# Mutating a helical minibinder against phosphoribosylglycinamide formyltransferase

The starting design was a 64-residue minibinder that laid its second and third helices across a loop-rich surface of phosphoribosylglycinamide formyltransferase from Lactobacillales. Nothing here was made or assayed; both structures and outcomes were computed.

Target sequence: MRCAVFASGNGSNFQALAQAFSKGQEGIEIVFLFSDQAGAYALERAQDLGIKTYQFSPQDFPSRQAYEEALLQICQEEAIELVVLAGYMRVLHAPLLQAYPQAIINIHPSLLPAFPGRHGIREAYEAGVEQTGVTVHYVDAGIDSGEIIRQASLAIRPGETLADLEARIHDLEHQVYPAVIRQLKGRENA

Starting binder: MKLKDMTFEELEKSIKEMGKNKDFTEEIIDEYYEEVFKKLLKGKITMKEYIKLVYMLQELLAEL

Predicted complex (target, then binder):
């Protein structure tokens, strides 16, 4: 199963996925990393891991549609079967959504639909909720509220720092996201 | 009008107008996002209202 990872920033989930599937023994391959941000640290991670990168921004194109069509063309040329969003900060639209029905997934560090914004960990922490977690879901037209594939919860500990919670959530993401991709591969073989 | 004084309906309208006029930056979107979250914490908007405003801001961010 040929996967592309899209990231706009740090790329820690990308690195976890690349390391999880580095041996290629499970029939799962991280073919390339795409970033819309030239300064994304994920690009450095991909280079260090020997994984192909593609980088361009919507500003490089006459329209958002032209940007997404170029990205779709790369996915098709690389024979991508699963698009994996891992800190990709842009909404996907018709070119990719129509070409990859039920084949685009995202991970978000909250128990969606709660705290759907860019700071879901901090917001859950500051709101004082007893539990938070991670959500992996399909991406469909318009909103980050497609069908949920997996949720994993964890209790926020009394007195823990935000930094402690962030580390625990990131560790959970790094376990959950590869597991979901393996689950999707298992359905393909079934 | 200052963001801190806006109601849910005023925030919704303000975000729609920024999108229509293409008159926004990432910095402005971040200011709206932080204020919307503060209103949630203070109980001035519901979780459902917060979620709606956050998705609207994400759509603007996607246009940058």
């Amino acid at each position: 199963m040929r996967c592309a990872v899209f990231a706009s920033g740090n790329g820690s989930n990308f690195q976890a996925l690349a390391q999880a599937f580095s041996k290629g023994q499970e029939g799962i391959e991280i073919v390339f990393l795409f970033s819309d941000q030239a300064g994304a640290y994920a690009l450095e991670r991909a280079q260090d891991l020997g994984i192909k990168t593609y980088q361009f921004s919507p500003q490089d194109f006459p329209s958002r549609q032209a940007y997404e069509e170029a990205l779709l063309q790369i996915c098709q040329e690389e024979a991508i079967e699963l698009v994996v969003l891992a800190g990709y900060m842009r909404v996907l639209h018709a070119p990719l959504l129509q070409a990859y029905p039920q084949a685009i997934i995202n991970i978000h560090p909250s128990l969606l639909p709660a705290f759907p914004g860019r700071h879901g960990i901090r917001e859950a922490y500051e709101a004082g909720v007893e539990q938070t977690g991670v959500t992996v879901h399909y991406v469909d037209a318009g909103i980050d509220s497609g069908e949920i594939i997996r949720q994993a919860s964890l209790a926020i500990r009394p007195g823990e720092t935000l930094a402690d919670l962030e580390a625990r959530i990131h560790d959970l993401e790094h376990q959950v996201y590869p597991a979901v991709i393996r689950q999707l591969k298992g359905r393909e073989n079934a | 009008m200052k963001l801190k004084d806006m109601t849910f309906e005023e925030l919704e309208k303000s975000i729609k107008e920024m999108g229509k006029n293409k008159d926004f930056t990432e910095e402005i979107i971040d200011e709206y996002y932080e204020e919307v979250f503060k209103k949630l914490l203070k109980g001035k908007i519901t979780m459902k209202e917060y979620i709606k405003l956050v998705y609207m801001l994400q759509e603007l961010l996607a246009e940058l």

Helix 2 formed salt bridges from Glu26 and Asp30 to target Arg118 and from Glu34 to target Arg122, while Phe37 and Leu41 rested on the target helix bearing Glu123, Glu126 and Ala127. Helix 3 gathered Tyr50, Ile51, Val54, Tyr55 and Gln58 around target Pro116, and its Ala62 reached target Val91.

## D30W + L41W

Against the starting baseline, D30W + L41W lost heavily on predicted binding. Asp30 had paired with target Arg118, and Leu41 had lain against target Ala127. The mutant could not be placed reliably, so crowding by the tryptophans and loss of the charge pair were only possible explanations.

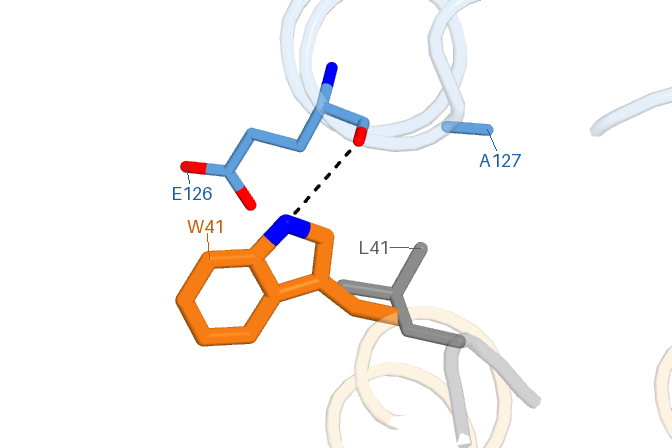
L41W near target Glu126 and Ala127, with the old side chain gray, the new one orange and target residues blue. The close-ups each come from a single predicted structure, whose polar contacts are dashed; a bond that most other predictions lack is treated as absent in the text.

## Q58L + E59R

The computed binding outlook for Q58L + E59R was positive, and this design became the baseline. Leu58 gave up glutamine's hydrogen bond to the backbone of target Pro116 and only grazed that residue. Glu59 had lacked a steady partner, whereas Arg59 lay against target Ile143 and formed a salt bridge with target Asp144. The charge reversal plausibly suited this acidic spot, though neither mutation was tried alone.

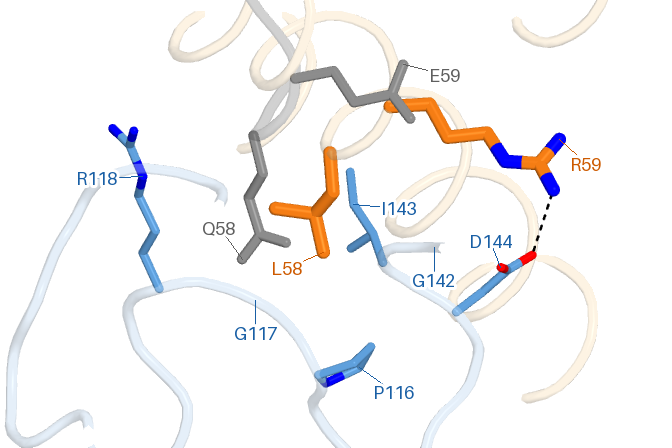
Q58L + E59R with target Pro116, Ile143 and Asp144.

## E34D + E63Q

E34D + E63Q had a roughly neutral influence on modelled binding and was not kept. The shorter Asp34 lost the salt bridge to target Arg122, while Gln63 brushed target Arg64 much as glutamate had. That bridge therefore seemed dispensable.

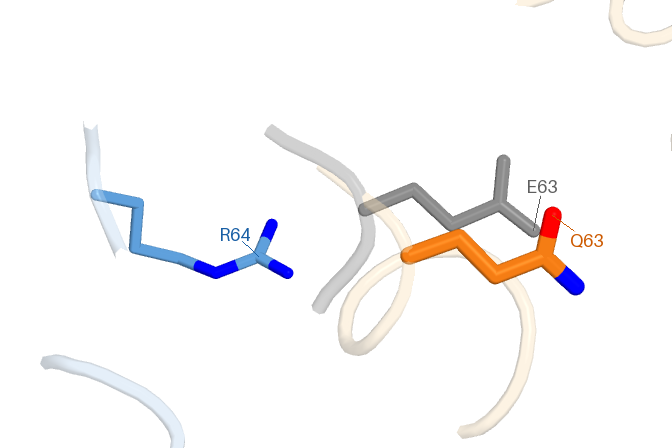
E63Q beside target Arg64.

## F37W + L61K

With F37W + L61K introduced, the predicted verdict was severe impairment. Trp37 kept phenylalanine's contacts with target Glu123 and Glu126 and added target Phe115. Leu61 had rested on target Arg118, but Lys61 merely skimmed target Met89, and the salt bridge from binder Glu26 to that arginine disappeared. A positive charge may have been unwelcome beside the arginine.

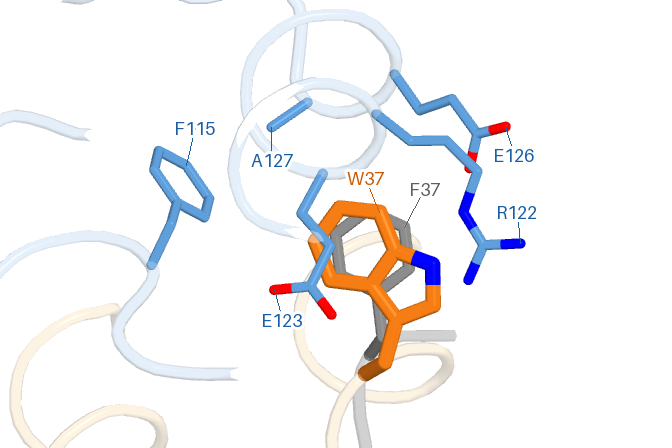
F37W among target Phe115, Glu123 and Glu126.

## Y33P + Y55A

Y33P + Y55A fell far behind the baseline in predicted binding. Tyr33 had contacted target Gly117 and His119 and hydrogen-bonded to target Glu123, while Tyr55 had covered target Pro116 and Asp144. No dependable binding mode emerged. Proline probably disturbed helix 2, and alanine removed a broad packing surface from helix 3.

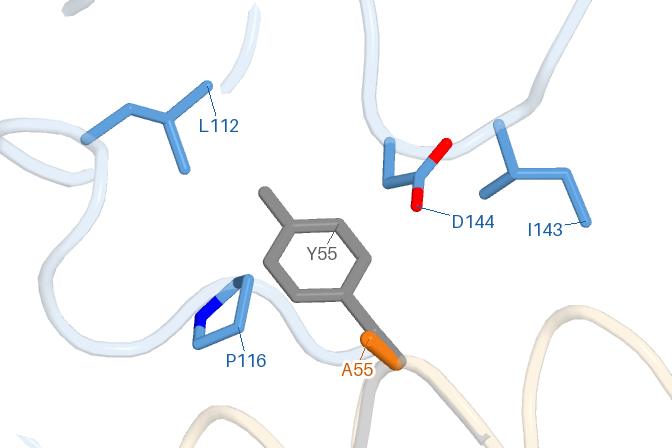
Y55A laid onto the earlier design's pose, near target Pro116 and Asp144.

## E26D + L58G

The predicted outlook for E26D + L58G was negative. Asp26 preserved the salt bridge to target Arg118, but Gly58 lost leucine's light touch on target Pro116, and binder Tyr55 came away from target Asp144. Glycine, which offers no side chain and destabilizes helices, was the likelier cause.

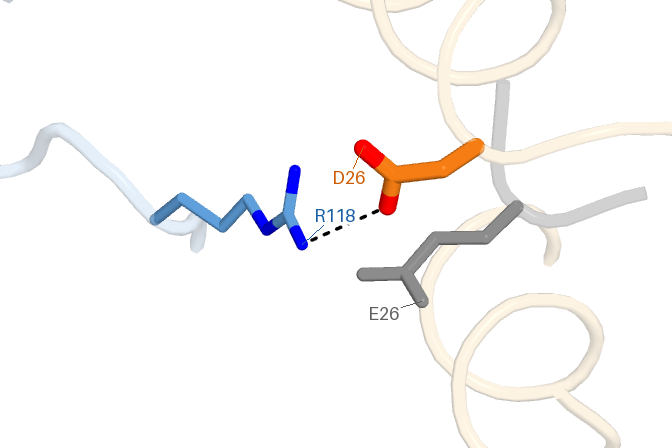
E26D beside target Arg118.

## D23N + V54A

D23N + V54A favored binding in the model and was carried forward. Loop residue 23 had no steady target contact in either form. Ala54 still sat on target Pro116, as valine had, and binder Tyr50 now packed there too. Binder Tyr33 gained a hydrogen bond to the backbone of target Gly117, and binder Phe37 reached target Phe115. The smaller, helix-friendly alanine may have let the whole face settle.

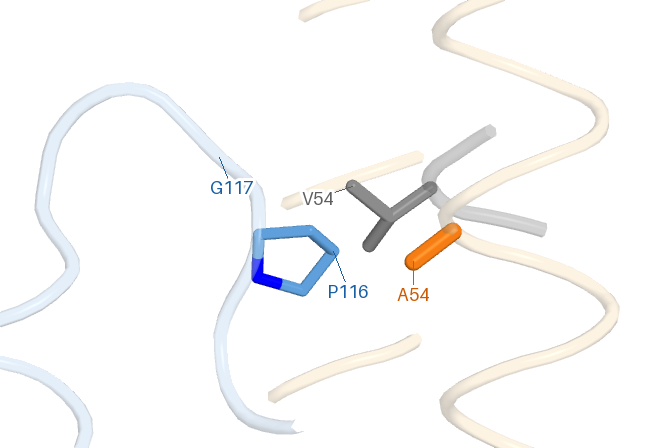
V54A with target Pro116 and Gly117.

## A54G + R59V

Introducing A54G + R59V brought a large predicted loss. Gly54 kept little of alanine's contact with target Pro116, while Val59 only grazed target Ile143, as Arg59 did by this stage. Binder Tyr33 lost its hydrogen bonds to target Gly117 and Glu123, suggesting that alanine's methyl group had helped to seat the binder.

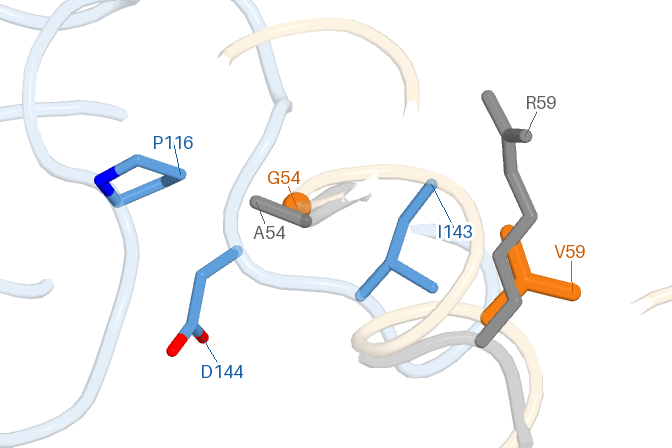
A54G + R59V with target Pro116, Ile143 and Asp144.

## D30N + F37Y

Against the baseline, D30N + F37Y roughly tied on predicted binding and was not retained. Asn30 gave up the salt bridge to target Arg118. Tyr37 kept the ring's packing on target Phe115 and Glu123 and hydrogen-bonded to the latter's backbone, but binder Tyr33 and Tyr50 lost their bonds to target Gly117 and Glu123, respectively. Gains and losses may have cancelled.

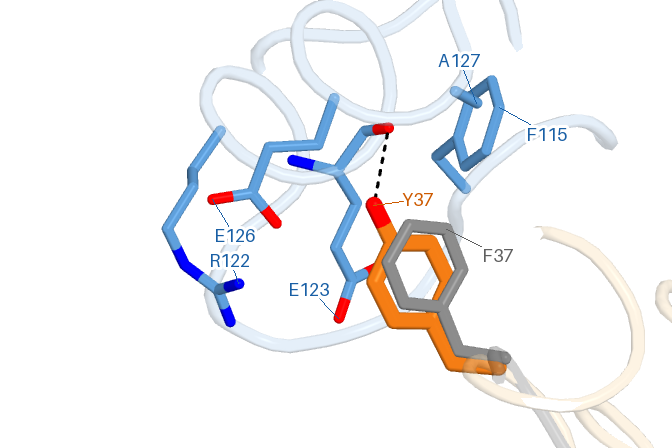
F37Y among target Phe115, Glu123 and Glu126.

## Y55V

The modelled binding outlook for Y55V was unfavorable. Tyr55 had spanned target Pro113 and Pro116, whereas valine only brushed target Asp144, and binder Tyr50 also slipped off target Pro116. Aromatic rings stack well on proline, and a short branched side chain apparently could not substitute.

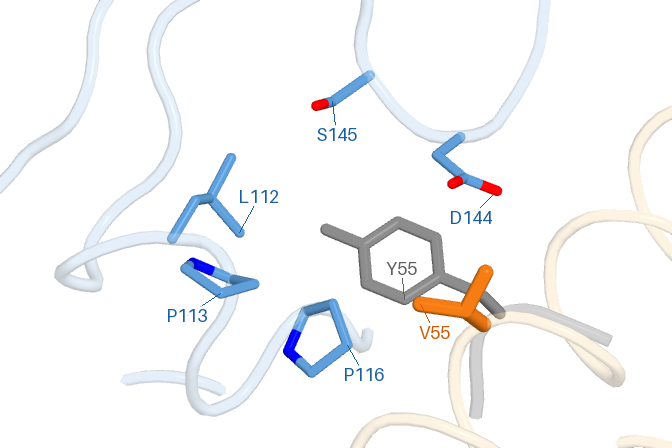
Y55V near target Pro113, Pro116 and Asp144.

## I51R + A62L

Within helix 3, I51R + A62L strongly disfavored predicted binding. Ile51 had packed against target Pro113 and Ala114, and Ala62 against target Val91, with a backbone hydrogen bond to target His93. The mutant had no trustworthy placement, so burial of the new charge or crowding by leucine remained conjecture.

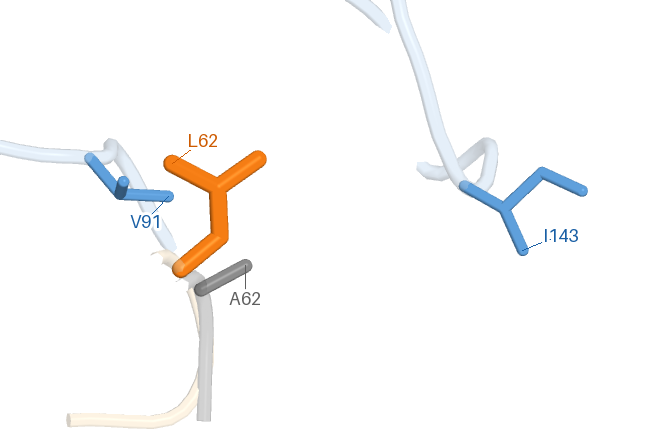
A62L laid onto the earlier design's pose, near target Val91 and Ile143.

## L58Y + R59E

With L58Y + R59E in place, the computed verdict was marked impairment. Leu58 by now sat properly on target Pro116, but tyrosine packed against target Val91 instead. Glu59 skimmed target Ile143 as arginine had. Uncovering the proline and returning an acid near target Asp144 could both have hurt.

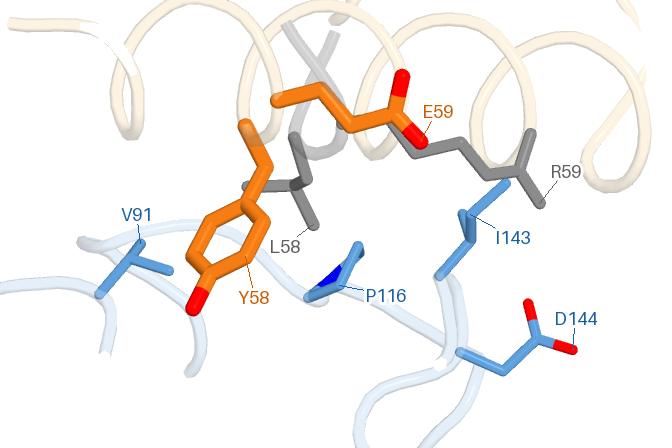
L58Y + R59E with target Val91, Pro116, Ile143 and Asp144.

## Y50F

Y50F beat the baseline on predicted binding and was kept. Tyr50 had contacted target Phe115 and Pro116 and hydrogen-bonded to target Glu123; phenylalanine retained only the packing on Phe115. The contacts alone did not explain the gain. Perhaps the hydroxyl cost more to strip of water than its hydrogen bond repaid.

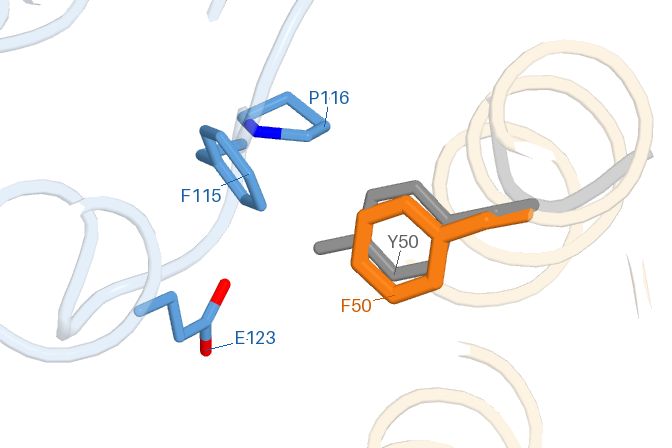
Y50F with target Phe115, Pro116 and Glu123.

## F50Y + I51V

The predicted outlook for F50Y + I51V was strongly negative. Tyr50 recovered its contacts with target Pro116 and Glu123, while Val51 held target Pro113 but lost target Ala114. The reversion undid the previous gain, and the size of the drop suggested that shortening isoleucine added a cost.

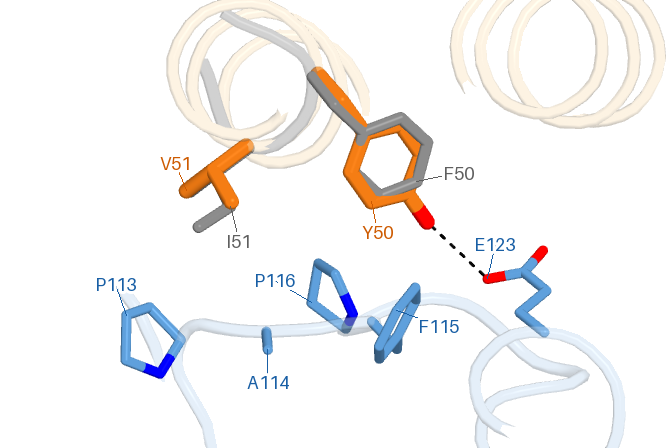
F50Y + I51V with target Pro113, Ala114, Phe115 and Glu123.

## I51Y

I51Y disfavored binding in the model. Tyrosine kept isoleucine's contact with target Ala114 but left target Pro113, whose backbone now hydrogen-bonded to binder Tyr55. Binder Leu41 gained target Glu126, yet binder Met47 and Ala54 came off target Phe115 and Pro116, respectively. The larger ring seemed to shift helix 3 on the loop.

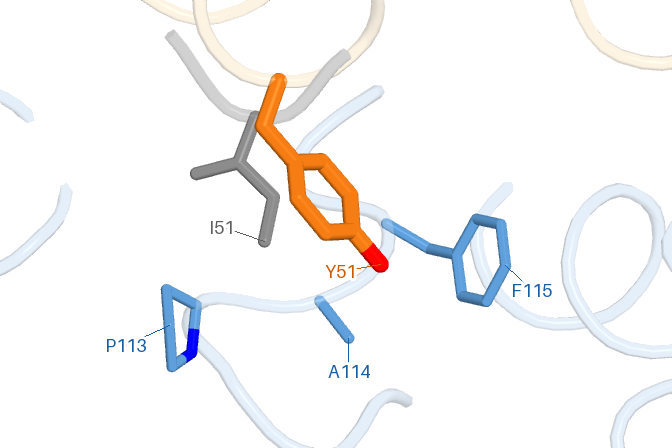
I51Y beside target Pro113, Ala114 and Phe115.

## L58E

When L58E was introduced, the predicted verdict was a steep loss. Leucine's packing on target Pro116 gave way to glancing contacts with target Pro116, Gly117, Arg118 and Ile143. No salt bridge formed, so the carboxylate probably sat uncompensated where a nonpolar group had fitted.

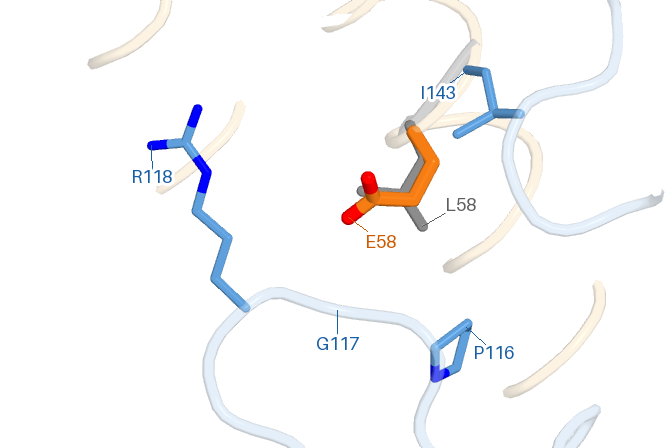
L58E among target Pro116, Gly117, Arg118 and Ile143.

## L41S + A54M

Against the baseline, L41S + A54M lost badly on computed binding. Ser41 abandoned target Ala127, while Met54 stayed on target Pro116. Binder Leu40, Tyr55 and Leu58 picked up target Phe115, Ser145 and Gly117, respectively, but binder Glu26 lost target Arg118 and binder Tyr33 lost target Gly117. Methionine's bulk may have wedged the binder into a poorer orientation, with serine too small to steady helix 2.

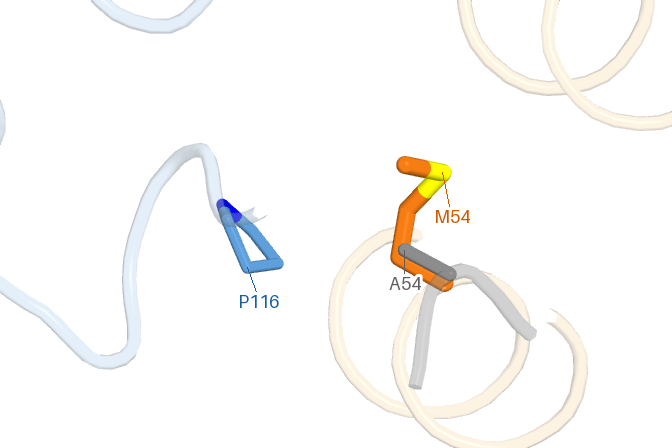
A54M beside target Pro116.

## L58F + A62H

The binding outlook for L58F + A62H was predicted to be negative. Phe58 still met target Pro116 and His62 still met target Val91, while binder Leu41 replaced binder Phe37 against target Glu126. These modest changes offered no clear explanation, though both new side chains were bulkier.

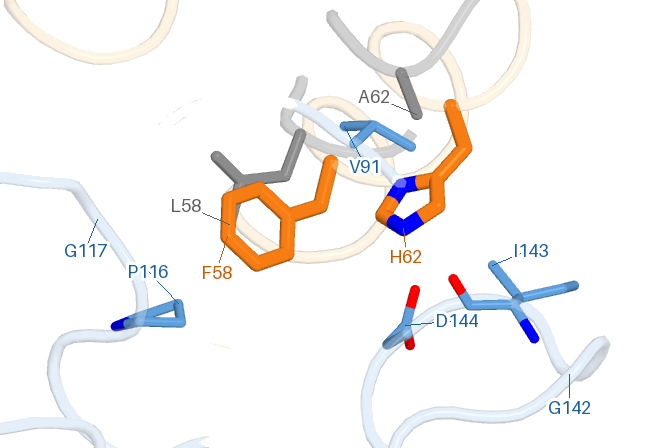
L58F + A62H with target Val91, Pro116 and Ile143.

## Q58L + E59R + D23N + V54A + Y50F

The best design carried these five mutations. Its predicted binding was far better than that of the starting design, and its interface was modelled with confidence.

Final binder: MKLKDMTFEELEKSIKEMGKNKNFTEEIIDEYYEEVFKKLLKGKITMKEFIKLAYMLLRLLAEL

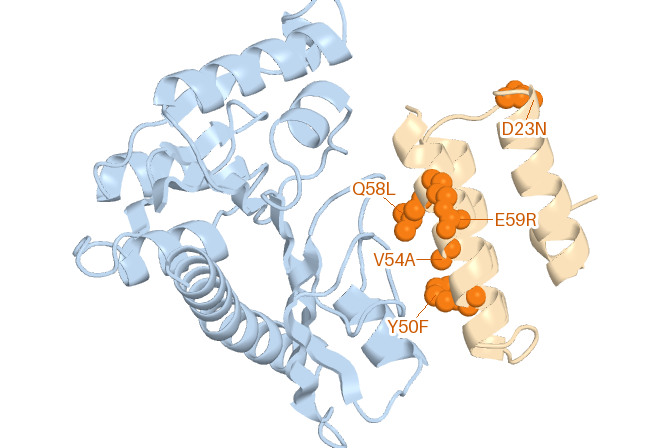
The whole final complex, with the target pale blue, the binder pale orange and side chains that differ from the start as orange spheres.

## What this target wants from a binder

The predictions favored a close, largely nonpolar fit around the target loop from Pro113 to Pro116. On the binder, that meant Phe50 rather than tyrosine against target Phe115, alongside Met47 and an aromatic residue at 37. It also meant isoleucine at 51, a tyrosine ring at 55 across the target's prolines, and leucine at 58. Alanine looked the best size at 54 and 62, although that evidence came only from paired mutations.

Around this core, the favored design kept binder Leu41 on target Ala127, binder Tyr33 hydrogen-bonded to target Gly117 and Glu123, and binder Glu26 paired with target Arg118. The salt bridges from binder positions 30 and 34 seemed expendable, and the one from binder Arg59 did not persist.

The predictions argued against an acid at binder position 58, tyrosine at 51 and a short side chain at 55. With less certainty, because the mutations came in pairs, they also disfavored glycine or proline in the contact helices, positive charge at 51 or 61, and extra bulk at 54, 58 or 62.